Fitting a minibinder to an Mth938-like domain

The binding site on this Mth938-like domain-containing protein from Alphaproteobacteria poses a mixed chemical problem. Its strands, loops and helical surface set greasy side chains among charged and polar groups. A binder has to cover the former while making up for any water it strips from the latter.

The target sequence is: MRISELTWDGPPPIDGYGGGGFRLAGVFRPGGLLLTPAAAADWRVGAAPGEADFAPVIAEADAIDVLLVGMGTEIAFLDAGARSALEAAGIGVEVMSTGSACRTYNVLLSEGRRVAAALIAV

The starting minibinder, 86 residues long, is: GPYVDVTGPYGSYRIEYDSGIRPSPRLLDELSAITMTDLDPAEMARAFRAIVARETDPDDREVLREIAPGFEQIFGIWAAEYRRRQ

Predicted starting complex, target first:
């Protein structure tokens, strides 16, 4: 059994969620969160994000295999136009609750997967 | 070899262990939830020990036996950092 400390070149794993935001590297960020290989950014969306809300993800499509979409406290459907645009860009789309998306994002990141996340705050 | 990554407010760590047994997705989810809360490290350690105590799946129990020393070491590191920030 060995323990090693991890460091990150891009956005770090999510180390907390709730209270209307997310914690990254110990720092709380209120509001929605967009994580791509290039950056962590505020994601300012309502309960029903549309195609335009994913433009930053599509701009990095060549670096992203899968996008996790966290739709809040419960399962919700993603707008069909948004899903179609993401899939047309070659991005796999997985929709789930925000909590599940945070945990799944961290697992995929740890496996070296090319993952992004678009998260509605809870 | 197999590993479990542990991410929390006081750092991120990898625990590598020797068996080929991977934790179930359910166990990984439970372990991740401990450290993604506002618990202090002592509370995280207690929550981890509760998971160990109640786990009944033989493969997940073996994984927990192998990784438990790593988790306890990480919580010790985090407790020291928590105290420095008080």
């Amino acid at each position: 059994m060995r323990i090693s400390e991890l460091t990150w070149d891009g956005p770090p794993p999510i180390d907390g969620y709730g209270g209307g935001g997310f914690r990254l590297a110990g720092v709380f960020r209120p509001g929605g969160l967009l994580l791509t290989p290039a950056a962590a950014a505020d994601w300012r969306v309502g309960a029903a994000p549309g195609e335009a809300d994913f433009a930053p993800v599509i701009a990095e499509a060549d670096a992203i295999d899968v996008l996790l979409v966290g739709m809040g406290t419960e399962i919700a459907f993603l707008d069909a136009g948004a899903r179609s645009a993401l899939e047309a860009a070659g991005i796999g789309v997985e929709v789930m609750s925000t909590g599940s998306a945070c945990r799944t994002y961290n697992v995929l990141l740890s496996e070296g997967r090319r993952v992004a996340a678009a998260l509605i705050a809870v | 070899g197999p590993y479990v990554d542990v991410t929390g407010p006081y750092g991120s760590y990898r625990i590598e262990y020797d068996s080929g047994i991977r934790p179930s997705p359910r166990l990984l989810d439970e372990l991740s939830a401990i450290t993604m809360t506002d618990l202090d490290p002592a509370e995280m350690a207690r929550a981890f020990r509760a998971i160990v105590a109640r786990e009944t799946d033989p493969d997940d129990r073996e994984v927990l036996r192998e990784i438990a020393p790593g988790f306890e070491q990480i919580f010790g590191i985090w407790a020291a950092e928590y105290r420095r920030r008080q």

All structures and binding effects here are computed, not measured. At the start, the binder's second strand pairs with the backbone of target R2, S4 and L6, while its first strand and its first and third helices meet the surrounding surface. Each variant is made from the best design so far and compared with it, and mutations always refer to the binder.

R14L/P69L is predicted to bind more weakly. On the binder's second strand, leucine 14 keeps the backbone pairing with target S4 and the contact with L6, but cannot replace arginine's hydrogen bond to the backbone of target S110. Position 69 meets target M1 either way. Contacts along the binder's first strand also shift, so the missing bond is only one possible cause.

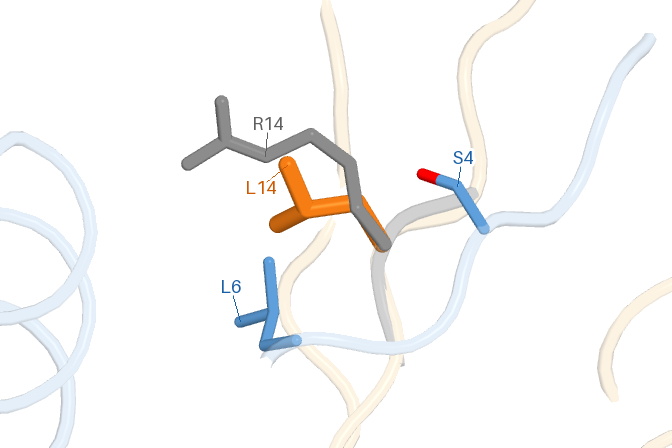
R14L beside target S4 and L6, with the old binder laid onto the new pose, the old side chain gray, the new one orange and target residues blue. Here and below, any dashes link polar atoms that lie close in one sampled model; the text counts only contacts that most of the models share.

With D5S/E66G, predicted binding is weaker. Binder D5, on the first strand, lies against target L6 and S110, whereas serine offers only a hydrogen bond to S110. Position 66 hardly reaches the target, though glycine could loosen the third helix. Either effect might explain the decline.

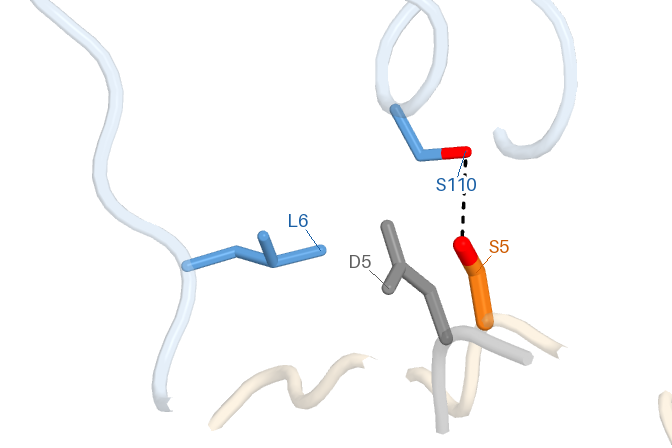
D5S with target L6 and S110.

Y3F/D29R is predicted to bind about as tightly as the starting design, which is retained. Removing the hydroxyl of binder Y3 removes its hydrogen bond to target S110, and reversing the charge at position 29 breaks a salt bridge with target R103. Such bonds may earn little here because water competes for the same groups.

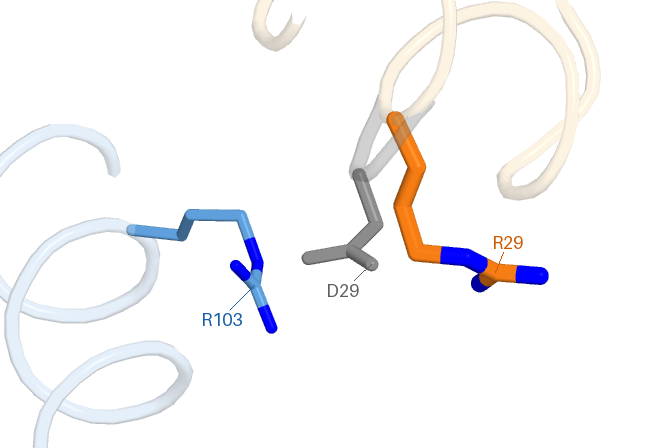
D29R with target R103.

R14Q/P69I is predicted to bind far more weakly. It replaces the arginine that reaches target L6 and S110 and the proline that rests against target M1. The variant cannot be placed reliably on the target, so there are no new contacts to explain the loss.

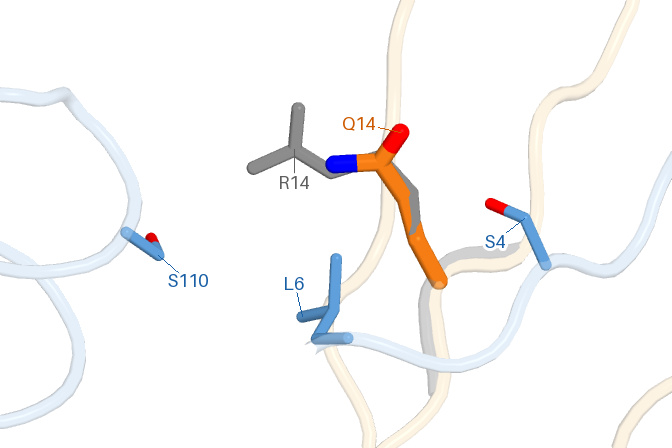
R14Q near target S4, L6 and S110, with the variant laid onto the earlier design's pose.

For T7S/M36A, the prediction is much weaker binding. Binder M36 extends from the first helix to target I14, D15, Y17, C102 and R103, while alanine only grazes that region. Serine 7 likewise loses most of threonine's contact with target P13 and D15. Both mutations remove nonpolar bulk and probably leave gaps, although their shares of the loss cannot be separated.

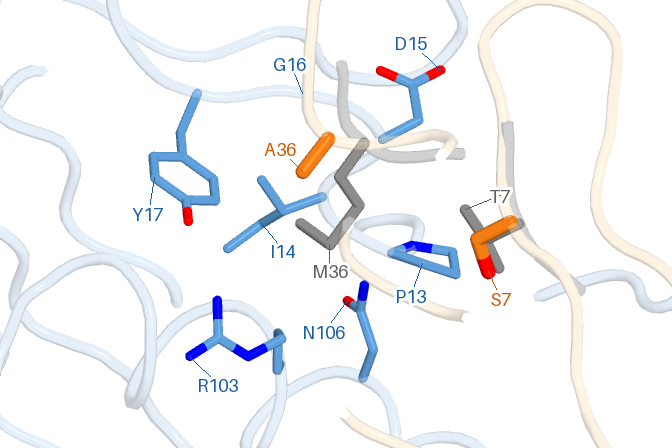
M36A and T7S among target P13, I14, D15, G16, Y17, R103 and N106.

T7V/Y17I is predicted to bind more tightly and becomes the best design so far. Valine has threonine's shape, with a methyl in place of the hydroxyl, and still sits against target P13 and D15. It may be cheaper to bury there. Binder loop position 17 goes from brushing target M1 to making no lasting contact, and new backbone-mediated hydrogen bonds link binder T35 and M36 to target R23 and Y17. Neither mutation can be credited alone.

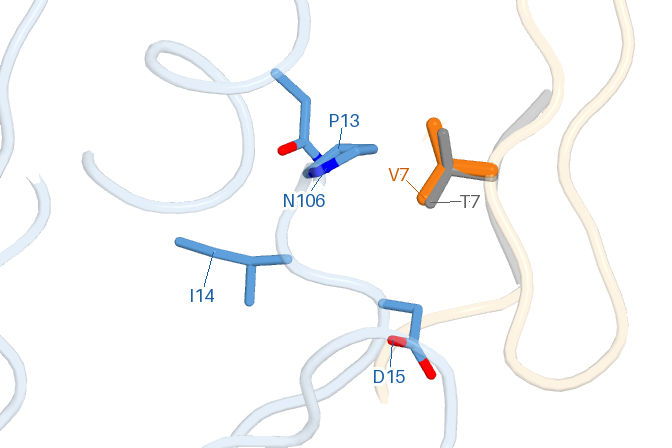
T7V beside target P13, I14, D15 and N106.

G8R/S12D is expected to bind far more weakly. Binder G8 lies just within reach of target D15, and binder S12 pairs with the backbone of target L6. No dependable complex emerges for the variant, so crowding at position 8 and an unwelcome charge at 12 remain guesses.

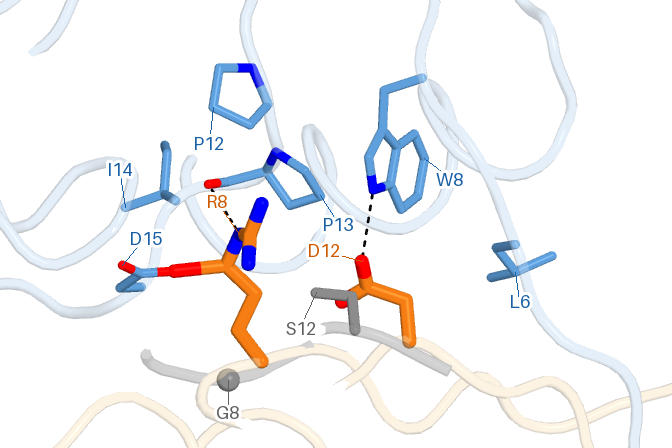
S12D and G8R with target L6, W8, P12, P13, I14 and D15.

D5L/Q73R gives tighter predicted binding, and both mutations are carried forward. Leucine 5 gives up aspartate's hydrogen bond to target S110 but spreads across target L6, N106, V107 and S110. Covering this partly greasy patch with hydrocarbon instead of a charge plausibly helps. In the third helix, arginine 73 contacts target I3 as glutamine did, and may also contribute.

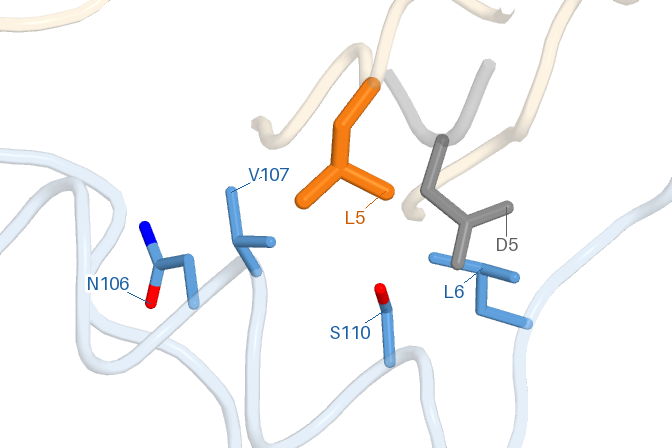
D5L among target L6, N106, V107 and S110.

R14M/I67R is predicted to bind more weakly. Position 14 keeps its backbone bond to target S4, and position 67 stays off the interface. Elsewhere, binder D29 loses its salt bridge to target R103, but that loss was tolerated earlier, so the contacts offer no clear explanation.

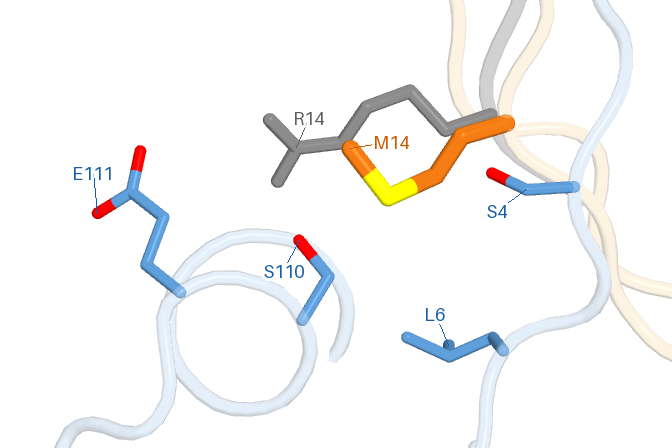
R14M near target S4, L6, S110 and E111.

Modelled binding is weaker with G8I/L39F. Position 8 still only skims target D15, and either side chain at loop position 39 rests against target R23. Neighboring contacts slip, including binder L5 with target L6 and binder M36 with target G16, which suggests that the added bulk disturbs the fit.

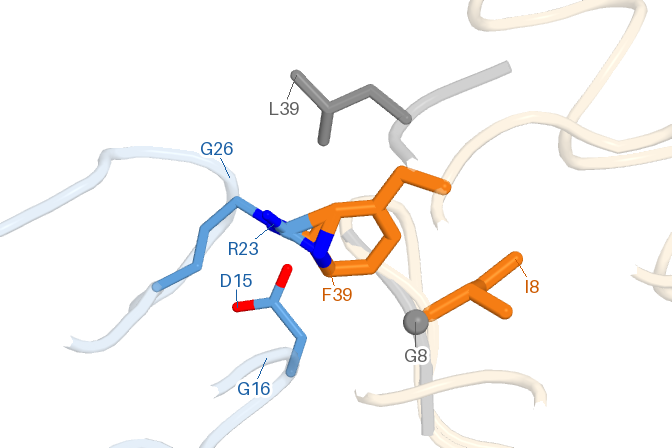
L39F and G8I with target D15, G16, R23 and G26.

Y3F/D38G leaves predicted binding essentially unchanged and is not kept. Binder Y3 now hydrogen bonds to target E111, which phenylalanine cannot do, while position 38 is marginal to target R23 before and after. Once again the tyrosine hydroxyl appears dispensable.

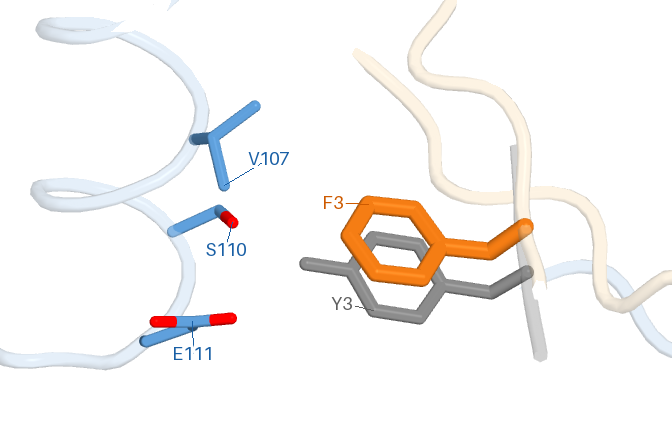
Y3F beside target V107, S110 and E111.

V7M/I74M is predicted to bind much more weakly. Binder V7 fits against target P13, D15 and N106, whereas the longer methionine reaches target W8 and lets go of D15. Position 74 loses its faint contact with target I3, and binder L5 parts from target L6. Together with the serine variant, this suggests that position 7 suits a compact, branched side chain, though both tests include a second mutation.

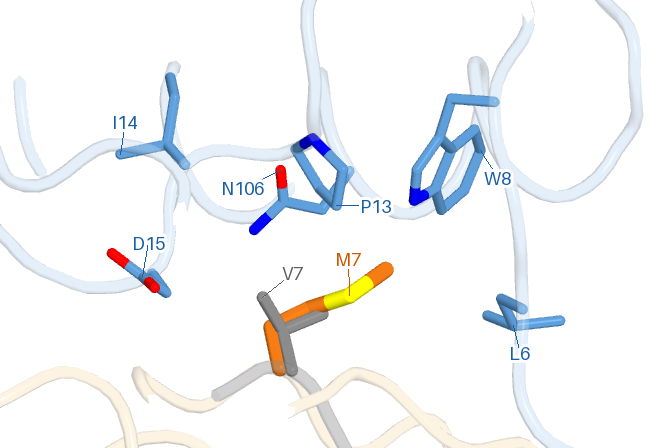
V7M among target L6, W8, P13, I14, D15 and N106.

D18P/G20P is predicted to bind more tightly, making it the best design so far. Binder D18 surrenders a salt bridge with target R2, and neither proline settles against the target. Proline restricts backbone motion, so the loop after the second strand may be better prepared for binding. New contacts appear farther away, joining binder S12, L28 and D29 to target W8, R103 and S100, respectively.

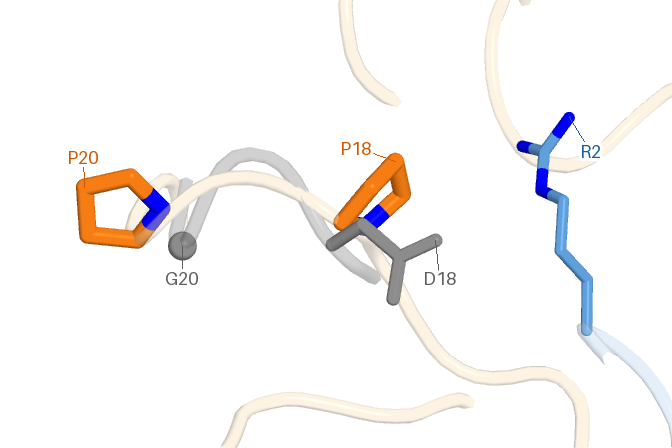
D18P and G20P with target R2, the old binder laid onto the new pose.

With Y13L/T35R, computed binding is far weaker. Binder Y13 lies along the paired strand against target I3 and E5, while binder T35 only approaches target D15. Losing the aromatic ring or crowding the first helix could be responsible, but the variant's placement is too uncertain to tell.

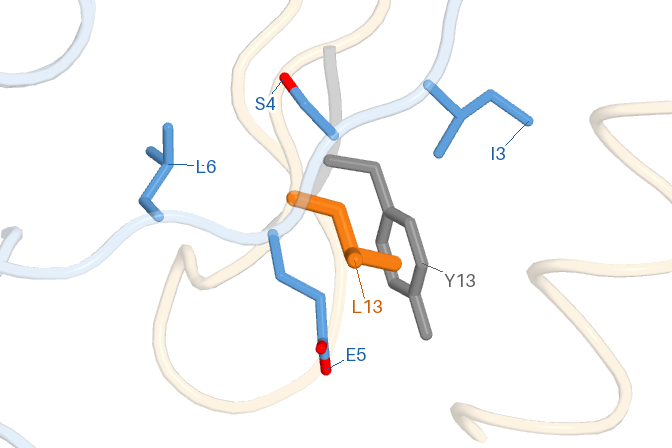
Y13L alongside target I3, S4, E5 and L6.

G1S/D38L is expected to bind more tightly, and both mutations are kept. Loop position 38, which by now forms a salt bridge with target R23, loses it, and neither new residue holds a contact of its own. Binder R14 regains its hydrogen bond to the backbone of target S110, and binder T37 meets target Y17. The benefit seems indirect, and its source is unclear.

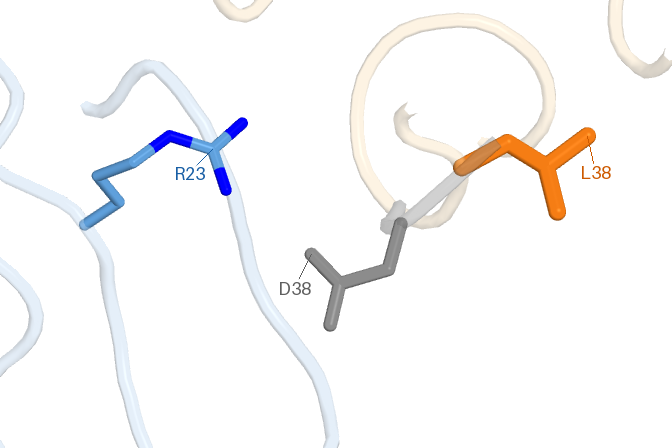
D38L with target R23.

Y13D/E16Y is predicted to bind far more weakly. Both positions lie on the pairing strand, where binder Y13 contacts target E5 and binder E16 pairs with target R2. Aspartate might repel E5, and tyrosine removes a negative charge beside R2, but there is no trustworthy model of the complex to check either idea.

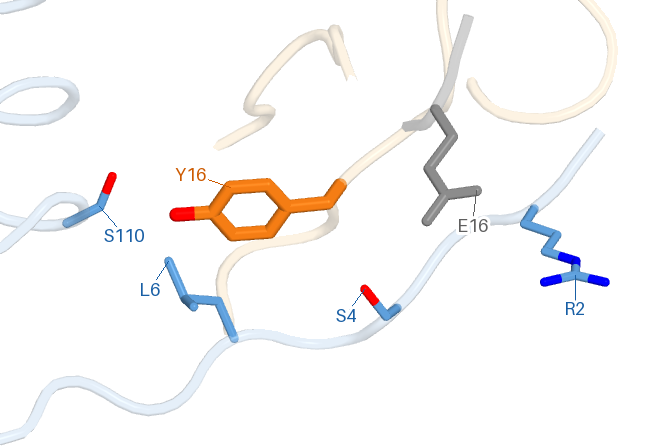
E16Y near target R2, S4, L6 and S110, with the variant laid onto the earlier design's pose.

For D29E/M36A, predicted binding is much weaker. Glutamate 29 preserves the salt bridge to target R103 but loses touch with target S100. Alanine 36 gives up methionine's close fit along target I14 to Y17, along with the backbone bond to Y17. Both variants containing M36A fare badly with different partner mutations, which points to the methionine as the likely reason.

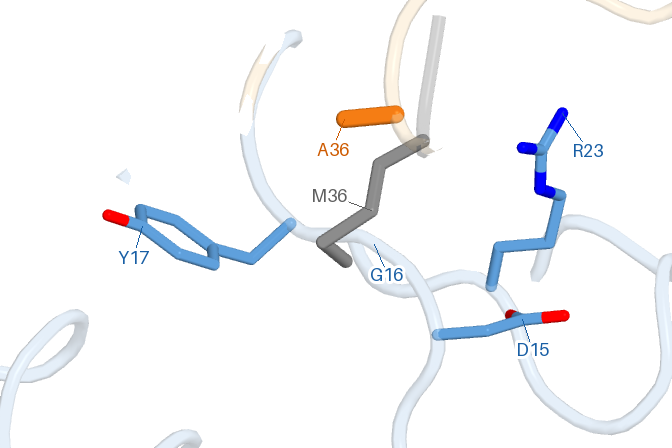
M36A near target D15, G16, Y17 and R23, with the old binder laid onto the new pose.

The best design overall combines T7V/Y17I, D5L/Q73R, D18P/G20P and G1S/D38L. It is predicted to bind far more tightly than the starting design, and its interface is modelled with confidence.

Its sequence is: SPYVLVVGPYGSYRIEIPSPIRPSPRLLDELSAITMTLLDPAEMARAFRAIVARETDPDDREVLREIAPGFERIFGIWAAEYRRRQ

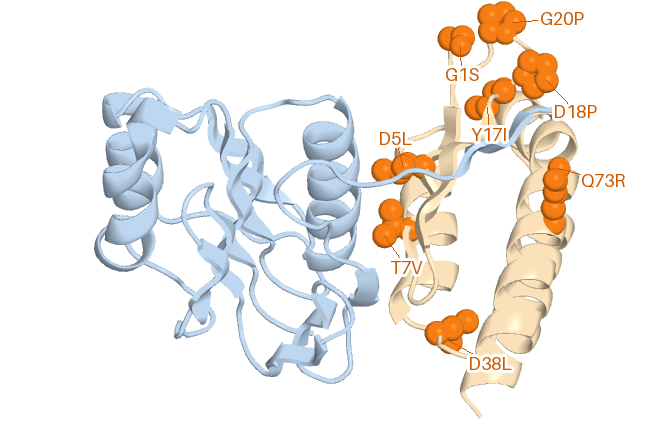
The whole final complex, with the target pale blue, the binder pale orange and side chains that differ from the start as orange spheres.

For this target, the predictions favor a paired strand flanked by well-fitted nonpolar side chains. Binder positions 12, 14 and 16 supply backbone bonds to target L6, S4 and R2, and every variant that alters binder S12, Y13, R14 or E16 is predicted to bind more weakly. Beside that strand, the favored residues are leucine at 5 against target N106 and V107, compact valine at 7 against target P13 and D15, and long methionine at 36 along target I14 to Y17. Binder I15 and R73 cover target I3, and prolines suit the loop at 18 and 20.

The predictions argue against shrinking binder position 36, lengthening or trimming 7, and adding bulk at 8. They put less weight on the binder's Y3 hydroxyl and its salt bridges from positions 18, 29 and 38, each of which is lost in some variant without a net penalty. Because the mutations come in pairs, these preferences at single positions remain inferences.